Substitutions in an antibody Fv directed at a bacterial aminomethyltransferase C-terminal domain-containing protein

The target was a bacterial aminomethyltransferase C-terminal domain-containing protein, possibly a single domain of it.

Target sequence: MQGVQMAGKRLPLPGTKVYVEGREVGEVSSGVFSPMLDCGIAFAFVDSSIPLGTPCTLELRGRHEPATIVSKRFLKKAKS

Starting heavy (HC) and light (LC) variable domains, each numbered sequentially: VH: EVQLQESGPSLVKPSQTLSLTCSVTGVSISNYISNWIRKFPGNKFEYMGYIFSSGNAYYNPSLKSRISFTRDTSKNQFYLKLNSVTTEDTATYYCAIESAYIWGAGTTVTVSS VL: DVVMTQSPVSLPVSLGDQASISCRSSQSLEYYNGVNYLHWFLQKPGQSPKLLIYKGSNRASGVPDRFSGSGSGTDFTFKISRVEAEDLGVYFCFQYMAEPFTFGGGTKLEIK

Predicted complex (target, then binder):
Amino acid sequence: MQGVQMAGKRLPLPGTKVYVEGREVGEVSSGVFSPMLDCGIAFAFVDSSIPLGTPCTLELRGRHEPATIVSKRFLKKAKS
Amino acid sequence: EVQLQESGPSLVKPSQTLSLTCSVTGVSISNYISNWIRKFPGNKFEYMGYIFSSGNAYYNPSLKSRISFTRDTSKNQFYLKLNSVTTEDTATYYCAIESAYIWGAGTTVTVSS
Amino acid sequence: DVVMTQSPVSLPVSLGDQASISCRSSQSLEYYNGVNYLHWFLQKPGQSPKLLIYKGSNRASGVPDRFSGSGSGTDFTFKISRVEAEDLGVYFCFQYMAEPFTFGGGTKLEIK
């Protein structure tokens, strides 16, 4: 399990698909807004071969939404 | 080896529906975004839209009222329907997967009376 | 829509010359992590487009190192350090930052 940092403030729902360059690589387990980062963040199951910092997109309401693969430790600090 | 192949009619009459099939081998389309792109005479490309691996589709607003995408993951195929065609829809149609990294060979469709 | 402007429209060269193609977008293609959502393709007559450069500067698999891409934001450059006969065709830039994704108008590389 890794994390996703959204470019914007939208919160992905559980089950939201994560893509790298049009390939499905994972799925969101939970999302929350981070006041510290002023953006949406999420825990996600992501293919472990994907490096941290990799740009990704999430499927939100029929559109791609930009994000970045981050470590779960980073997300835990940013959550509150 | 990943391969994509477009199939469908080469000639369609105005006002009819154009239906194209993309057949994929080497990967499962259930794991990839699937794309339709066309090239008009004169080297002008138009990105028609895409299908998420979930099955949800995005359509270029220029085509939204006329276009639909479907797929059959058991056959590893995805499909284009374009309604109410005119001669301006004459183009070479390509399917592609990923972020347009891998393209099919293209199929030329002429819309003519 | 993001407008992609390529120049020149036609680029006559001699074999062995350096070639340079410009692509400008009407909005930034750079993501917050420095990644640019821009591809360069070559389409030879009778063939489908072939990806040469992805994410602005990365060569695709099997692409010779004489091909390069550079730039960021709204201004991108594609270069061939020494043109060979097999490089002739029409080059396109393509943005996939903002839907609908759009292509440049093409640059025809041809022998003078």

All structures and binding outcomes described here were computed, not measured.

The LC Tyr32Ile variant was predicted to bind the target better than the starting design. The starting Fv had no reliable pose, so the role of the tyrosine could not be read. The isoleucine, in CDR-L1, only grazed target Thr68, suggesting that the gain came from shedding bulk rather than adding an interaction. This design became the template, the running best on which further substitutions were made.

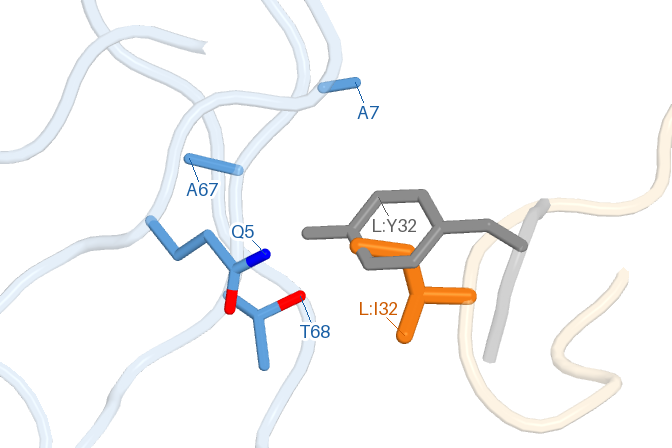
LC Tyr32Ile near target Gln5, Ala7, Ala67 and Thr68, with the old side chain gray, the new one orange and target residues blue. These views use one predicted model apiece and draw its polar contacts as dashes; the text counts only contacts that most of the models share.

HC Asn31Lys with HC Glu98Gly left the binder with a tighter predicted hold on the target. In CDR-H1, the lysine kept the asparagine's main-chain hydrogen bond to target Glu24 and added a salt bridge to it. In CDR-H3, the glycine removed a negative charge beside target Glu21. Either change could have eased binding to this acidic surface, although LC Tyr31 lost a hydrogen bond to the backbone of target Pro66. Both substitutions were carried forward.

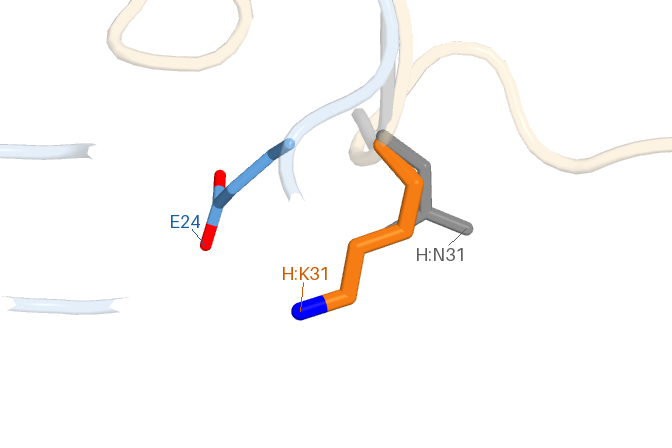
HC Asn31Lys beside target Glu24.

HC Phe52Asn with LC Tyr31His was expected to weaken the complex. The CDR-H2 phenylalanine had rested against target Tyr19, Glu59, Gly62, Arg63 and His64, whereas the asparagine hydrogen-bonded to Glu59 and His64. The LC histidine still lay against target Pro66 but lacked the tyrosine's contact with Pro55 and its hydrogen bond to the Ala67 backbone. This shorter reach may have been costly, though the substitutions were not separated. The template was unchanged.

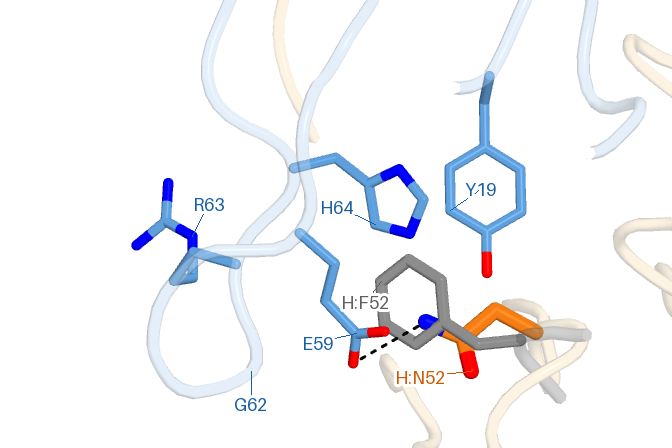
HC Phe52Asn among target Tyr19, Glu59, Gly62, Arg63 and His64.

The variant combining HC Tyr50Phe, HC Ser54Asp and LC Ile32Thr was predicted to bind far worse, and gave no reliable pose. In the template, HC Tyr50 lay against target His64, HC Ser54 hydrogen-bonded to target Glu59, and LC Ile32 was peripheral. Placing an aspartate beside Glu59 plausibly turned a hydrogen bond into repulsion, but the other substitutions may have contributed.

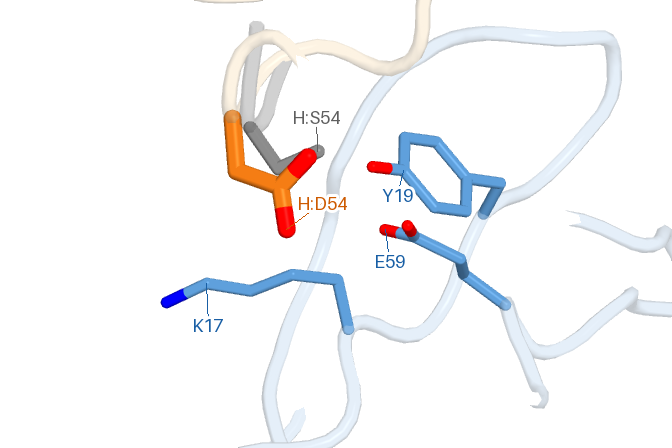
HC Ser54Asp near target Lys17, Tyr19 and Glu59.

HC Tyr32Asp with LC Tyr31Val left the modelled binder holding the target much less tightly, with no dependable placement. The HC tyrosine had lain against target Arg23, and the LC tyrosine against Pro55 and Pro66. Aromatic rings offer broad faces to arginine and proline, which neither short replacement was likely to reproduce, even though aspartate could in principle pair with arginine.

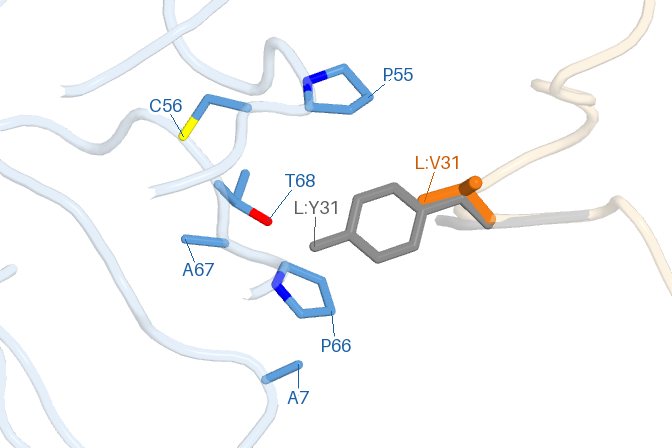
LC Tyr31Val, superimposed on the template's pose, with target Ala7, Pro55, Cys56, Pro66, Ala67 and Thr68.

Together, HC Lys31Asn, HC Ser53Thr and HC Ser99Ala were expected to leave the complex about as stable as before. The threonine preserved the serine's hydrogen bonds to target Tyr19 and Glu24. The asparagine gave up the Glu24 salt bridge and the alanine lost side-chain hydrogen bonds to the backbone of target Glu21 and Gly22, but both kept their main-chain pairing. The lost bonds thus seemed dispensable, unless offset by a new salt bridge between LC Glu99 and target Arg63. The template was retained.

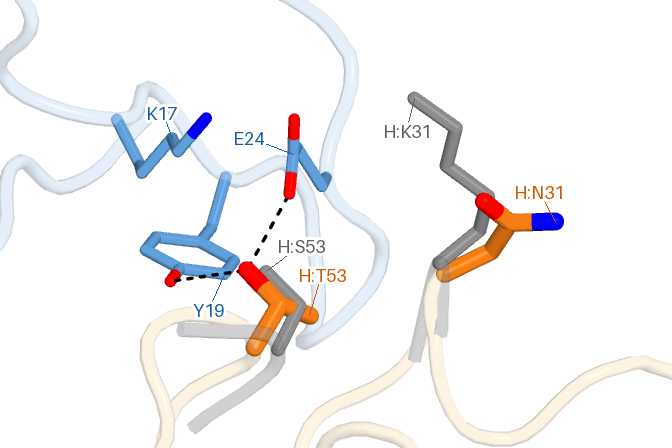
HC Ser53Thr and HC Lys31Asn with target Lys17, Tyr19 and Glu24.

The HC Ser53Tyr, HC Ser54Pro and HC Tyr58His variant bound far worse in the prediction and could not be placed reliably. The serines had hydrogen-bonded to target Tyr19, Glu24 and Glu59, and HC Tyr58 had rested on target Arg63. A bulky ring followed by a proline probably disrupted this closely fitted CDR-H2 turn, although no single substitution could be blamed.

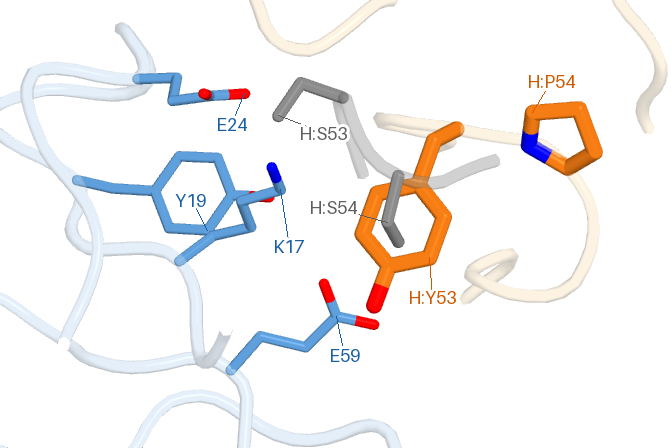
HC Ser53Tyr and HC Ser54Pro, superimposed on the template's pose, with target Lys17, Tyr19, Glu24 and Glu59.

HC Phe52Met, HC Ser53Phe and HC Ser99Ala left the binder with much weaker predicted binding and no credible pose. The alanine had already been accommodated beside target Glu21, which pointed to CDR-H2. There, a flexible methionine replaced the ring lying between target Tyr19 and His64, and HC position 53 lost its hydroxyl. Having accepted threonine but appeared with aromatics only in much poorer designs, that position seemed to need a small polar side chain.

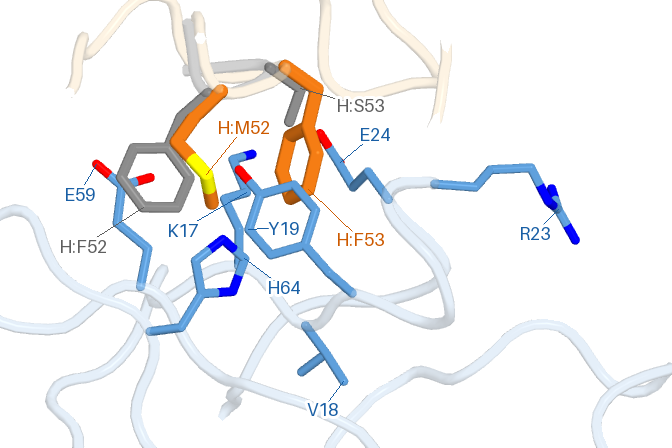
HC Phe52Met and HC Ser53Phe, superimposed on the template's pose, with target Lys17, Val18, Tyr19, Arg23, Glu24, Glu59 and His64.

HC Lys31Asp with LC Glu99Ile was expected to weaken the complex greatly, and no reliable pose emerged. The aspartate put a like charge where lysine had paired with target Glu24. Since neutral asparagine had been tolerated, repulsion was a likelier explanation than the missing salt bridge. The isoleucine also removed a CDR-L3 acid lying near target Arg63 and His64.

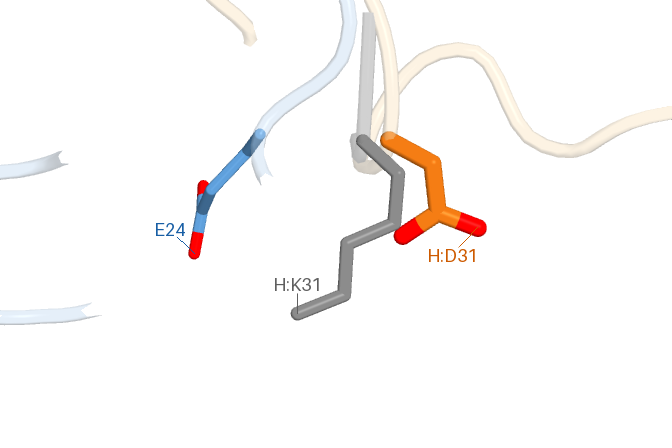
HC Lys31Asp, superimposed on the template's pose, with target Glu24.

The variant carrying HC Tyr32Gly, HC Ser54Leu and HC Asn56Gly was predicted to bind far worse, again without a dependable pose. It lacked the ring that had covered target Arg23, as well as the serine and asparagine side chains that had hydrogen-bonded to target Glu59. Leucine could not satisfy that carboxylate, and the glycines may have loosened the loops.

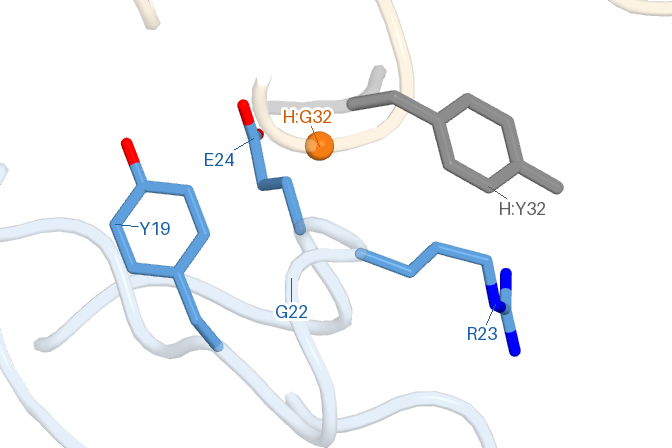
HC Tyr32Gly, superimposed on the template's pose, with target Tyr19, Gly22, Arg23 and Glu24.

HC Tyr58Ile alone left the binder holding the target much less tightly in the model. The tyrosine had lain against target Arg63, whereas the isoleucine only brushed Gly62, Arg63 and His64. Nearby HC Phe52 also lost its close contact with target Gly62 and Arg63. The tyrosine therefore appeared both to offer the arginine a flat surface and to help seat CDR-H2. The template stayed as it was.

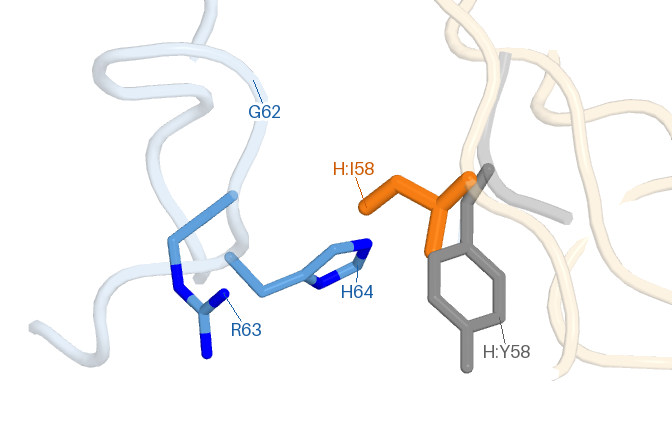
HC Tyr58Ile beside target Gly62, Arg63 and His64.

HC Ser99Ala, HC Tyr101His and LC Glu99Asp were together expected to strengthen the complex. The alanine kept the main-chain hydrogen bond to target Glu21 while losing those of the serine hydroxyl. The histidine, like the tyrosine, lay against Glu21 and hydrogen-bonded to it, and the LC aspartate remained at the margin of target Arg63 and His64. These contacts did not explain the gain. This design became the template.

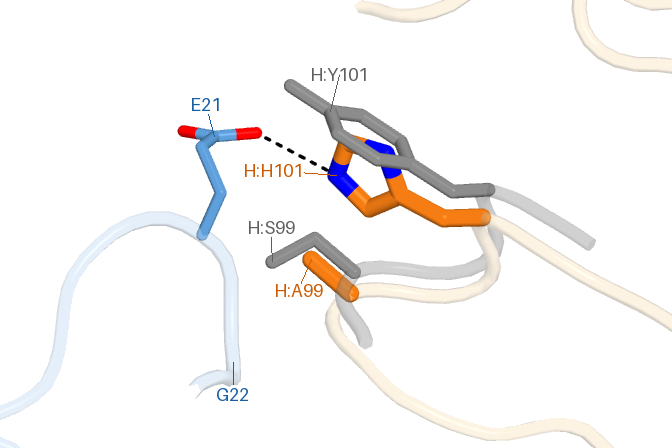
HC Ser99Ala and HC Tyr101His with target Glu21 and Gly22.

The HC Phe52Asn and LC Ile32Phe variant was predicted to bind far worse and was not kept. The asparagine traded broad aromatic contact for packing and hydrogen bonding at target Glu59, while HC Ser54 lost its bond to that residue. The LC phenylalanine spread over target Gln5 to Ala7 and Pro66 to Thr68, but LC Tyr31 came away from target Pro55. As with the original LC Tyr32, a large ring may have disturbed the seating of CDR-L1 despite its extra contact.

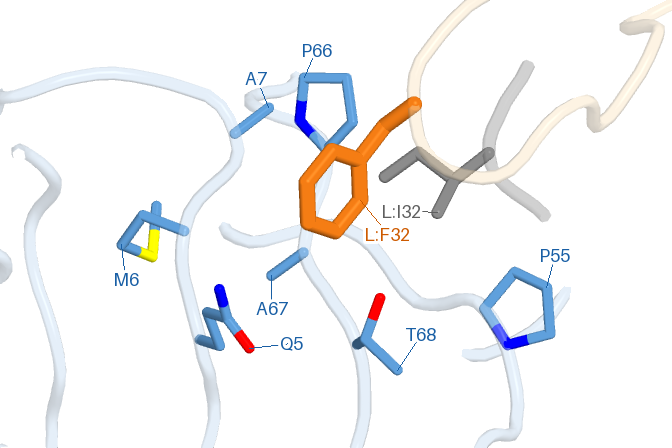
LC Ile32Phe with target Gln5, Met6, Ala7, Pro55, Pro66, Ala67 and Thr68.

HC Ile33Val with HC Phe52Asn left the modelled binder holding the target more tightly. The valine preserved the isoleucine's packing on target Tyr19 and Gly22 and its main-chain bond to Gly22. In place of the ring's broad contact, the asparagine lay against target Glu59 and hydrogen-bonded to His64 and the Gly62 backbone. LC Tyr31 gained hydrogen bonds to target Thr68, and LC Asp99 formed a salt bridge with Arg63. The earlier Phe52Asn designs may therefore have suffered from their LC substitutions, or the asparagine may have needed the smaller valine. Both substitutions entered the template.

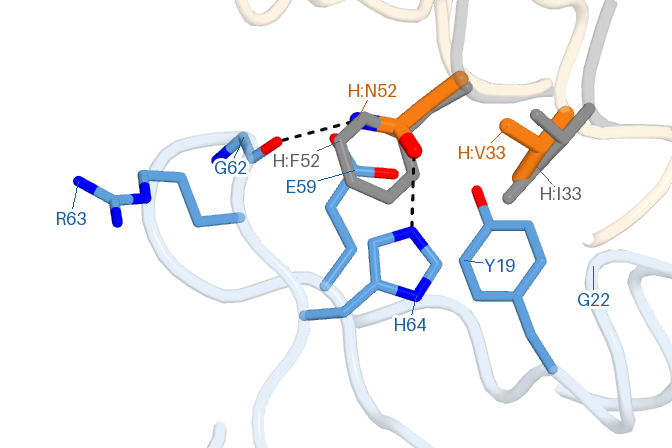
HC Phe52Asn and HC Ile33Val with target Tyr19, Gly22, Glu59, Gly62, Arg63 and His64.

HC Gly98Asp was expected to weaken the complex greatly, and gave no trustworthy pose. The glycine had only skimmed target Glu21 and Gly22. Aspartate probably introduced crowding, charge repulsion or both, consistent with the earlier gain in the design that removed HC Glu98.

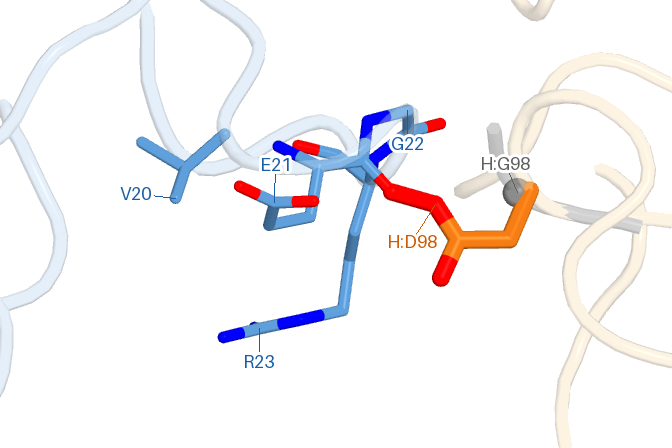
HC Gly98Asp near target Val20, Glu21, Gly22 and Arg23.

The HC Tyr32Asp and LC His39Tyr variant bound far worse in the prediction, with no reliable placement. The aspartate again removed the ring from target Arg23 and added an acid near Glu21 and Glu24. The LC histidine had been just within reach of target Glu21, where a larger tyrosine may have been hard to fit. The effects could not be separated.

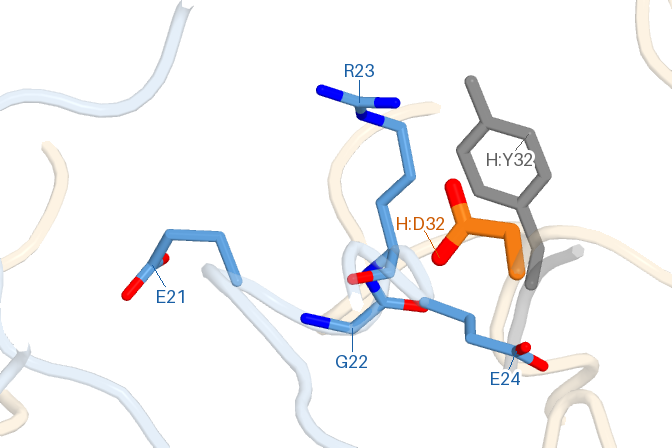
HC Tyr32Asp, superimposed on the template's pose, with target Glu21, Gly22, Arg23 and Glu24.

The reversion HC His101Tyr left the binder with much weaker predicted binding and was not kept. Both rings lay against target Glu21 and hydrogen-bonded to it, so local contacts did not account for the difference. LC Tyr31, however, lost its hydrogen bonds to target Thr68, suggesting that the smaller histidine let the whole Fv sit more favorably. This comparison supported a role for histidine in the earlier triple substitution.

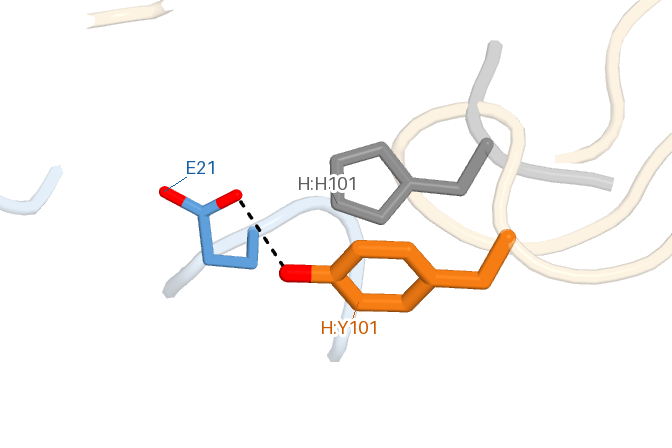
HC His101Tyr beside target Glu21.

The best design overall was the template obtained with HC Ile33Val and HC Phe52Asn. It also carried HC Asn31Lys, Glu98Gly, Ser99Ala and Tyr101His, and LC Tyr32Ile and Glu99Asp. It was predicted to bind far better than the starting Fv, with a confidently modelled interface.

Final sequences: VH: EVQLQESGPSLVKPSQTLSLTCSVTGVSISKYVSNWIRKFPGNKFEYMGYINSSGNAYYNPSLKSRISFTRDTSKNQFYLKLNSVTTEDTATYYCAIGAAHIWGAGTTVTVSS VL: DVVMTQSPVSLPVSLGDQASISCRSSQSLEYINGVNYLHWFLQKPGQSPKLLIYKGSNRASGVPDRFSGSGSGTDFTFKISRVEAEDLGVYFCFQYMADPFTFGGGTKLEIK

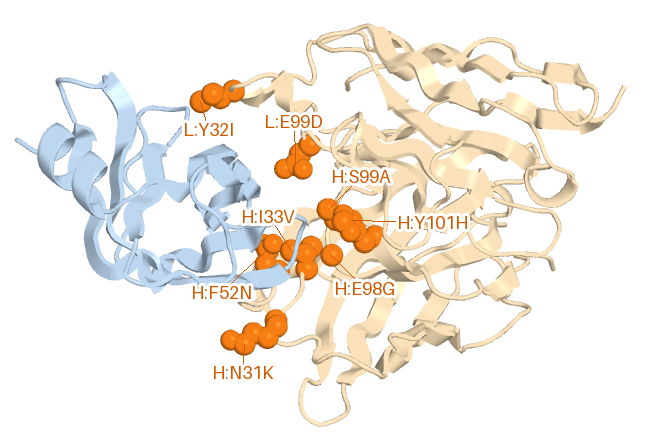
The whole final complex, with the target pale blue, the binder pale orange and side chains that differ from the start as orange spheres.

The predictions favored a binder that paired with the target's backbone from Glu21 to Glu24, through HC positions 31, 33 and 99, and met its acids with neutral or positive groups. Target Glu21 was surrounded by HC Ala99 and His101 and LC Tyr54, Lys55 and Tyr96, with histidine preferred to tyrosine at HC 101 and glycine to aspartate at HC 98. Target Glu24 suited lysine or asparagine at HC 31 and, with Tyr19, a small hydroxyl side chain at HC 53. Target Glu59 was served by HC Ser54 and Asn56, with Asn52 favored in the design that also carried Val33.

Tyrosines were favored at HC 58 against target Arg63, which also paired with LC Asp99, and at LC 31 over target Pro55 and Pro66. They were likewise retained at HC 32 against target Arg23 and HC 50 against His64, although only HC 58 was tested alone. The predictions argued against acids at HC 31, 32, 54 and 98, large rings at HC 53 and LC 32, and the removal of these tyrosines, with most of that evidence coming from combined substitutions.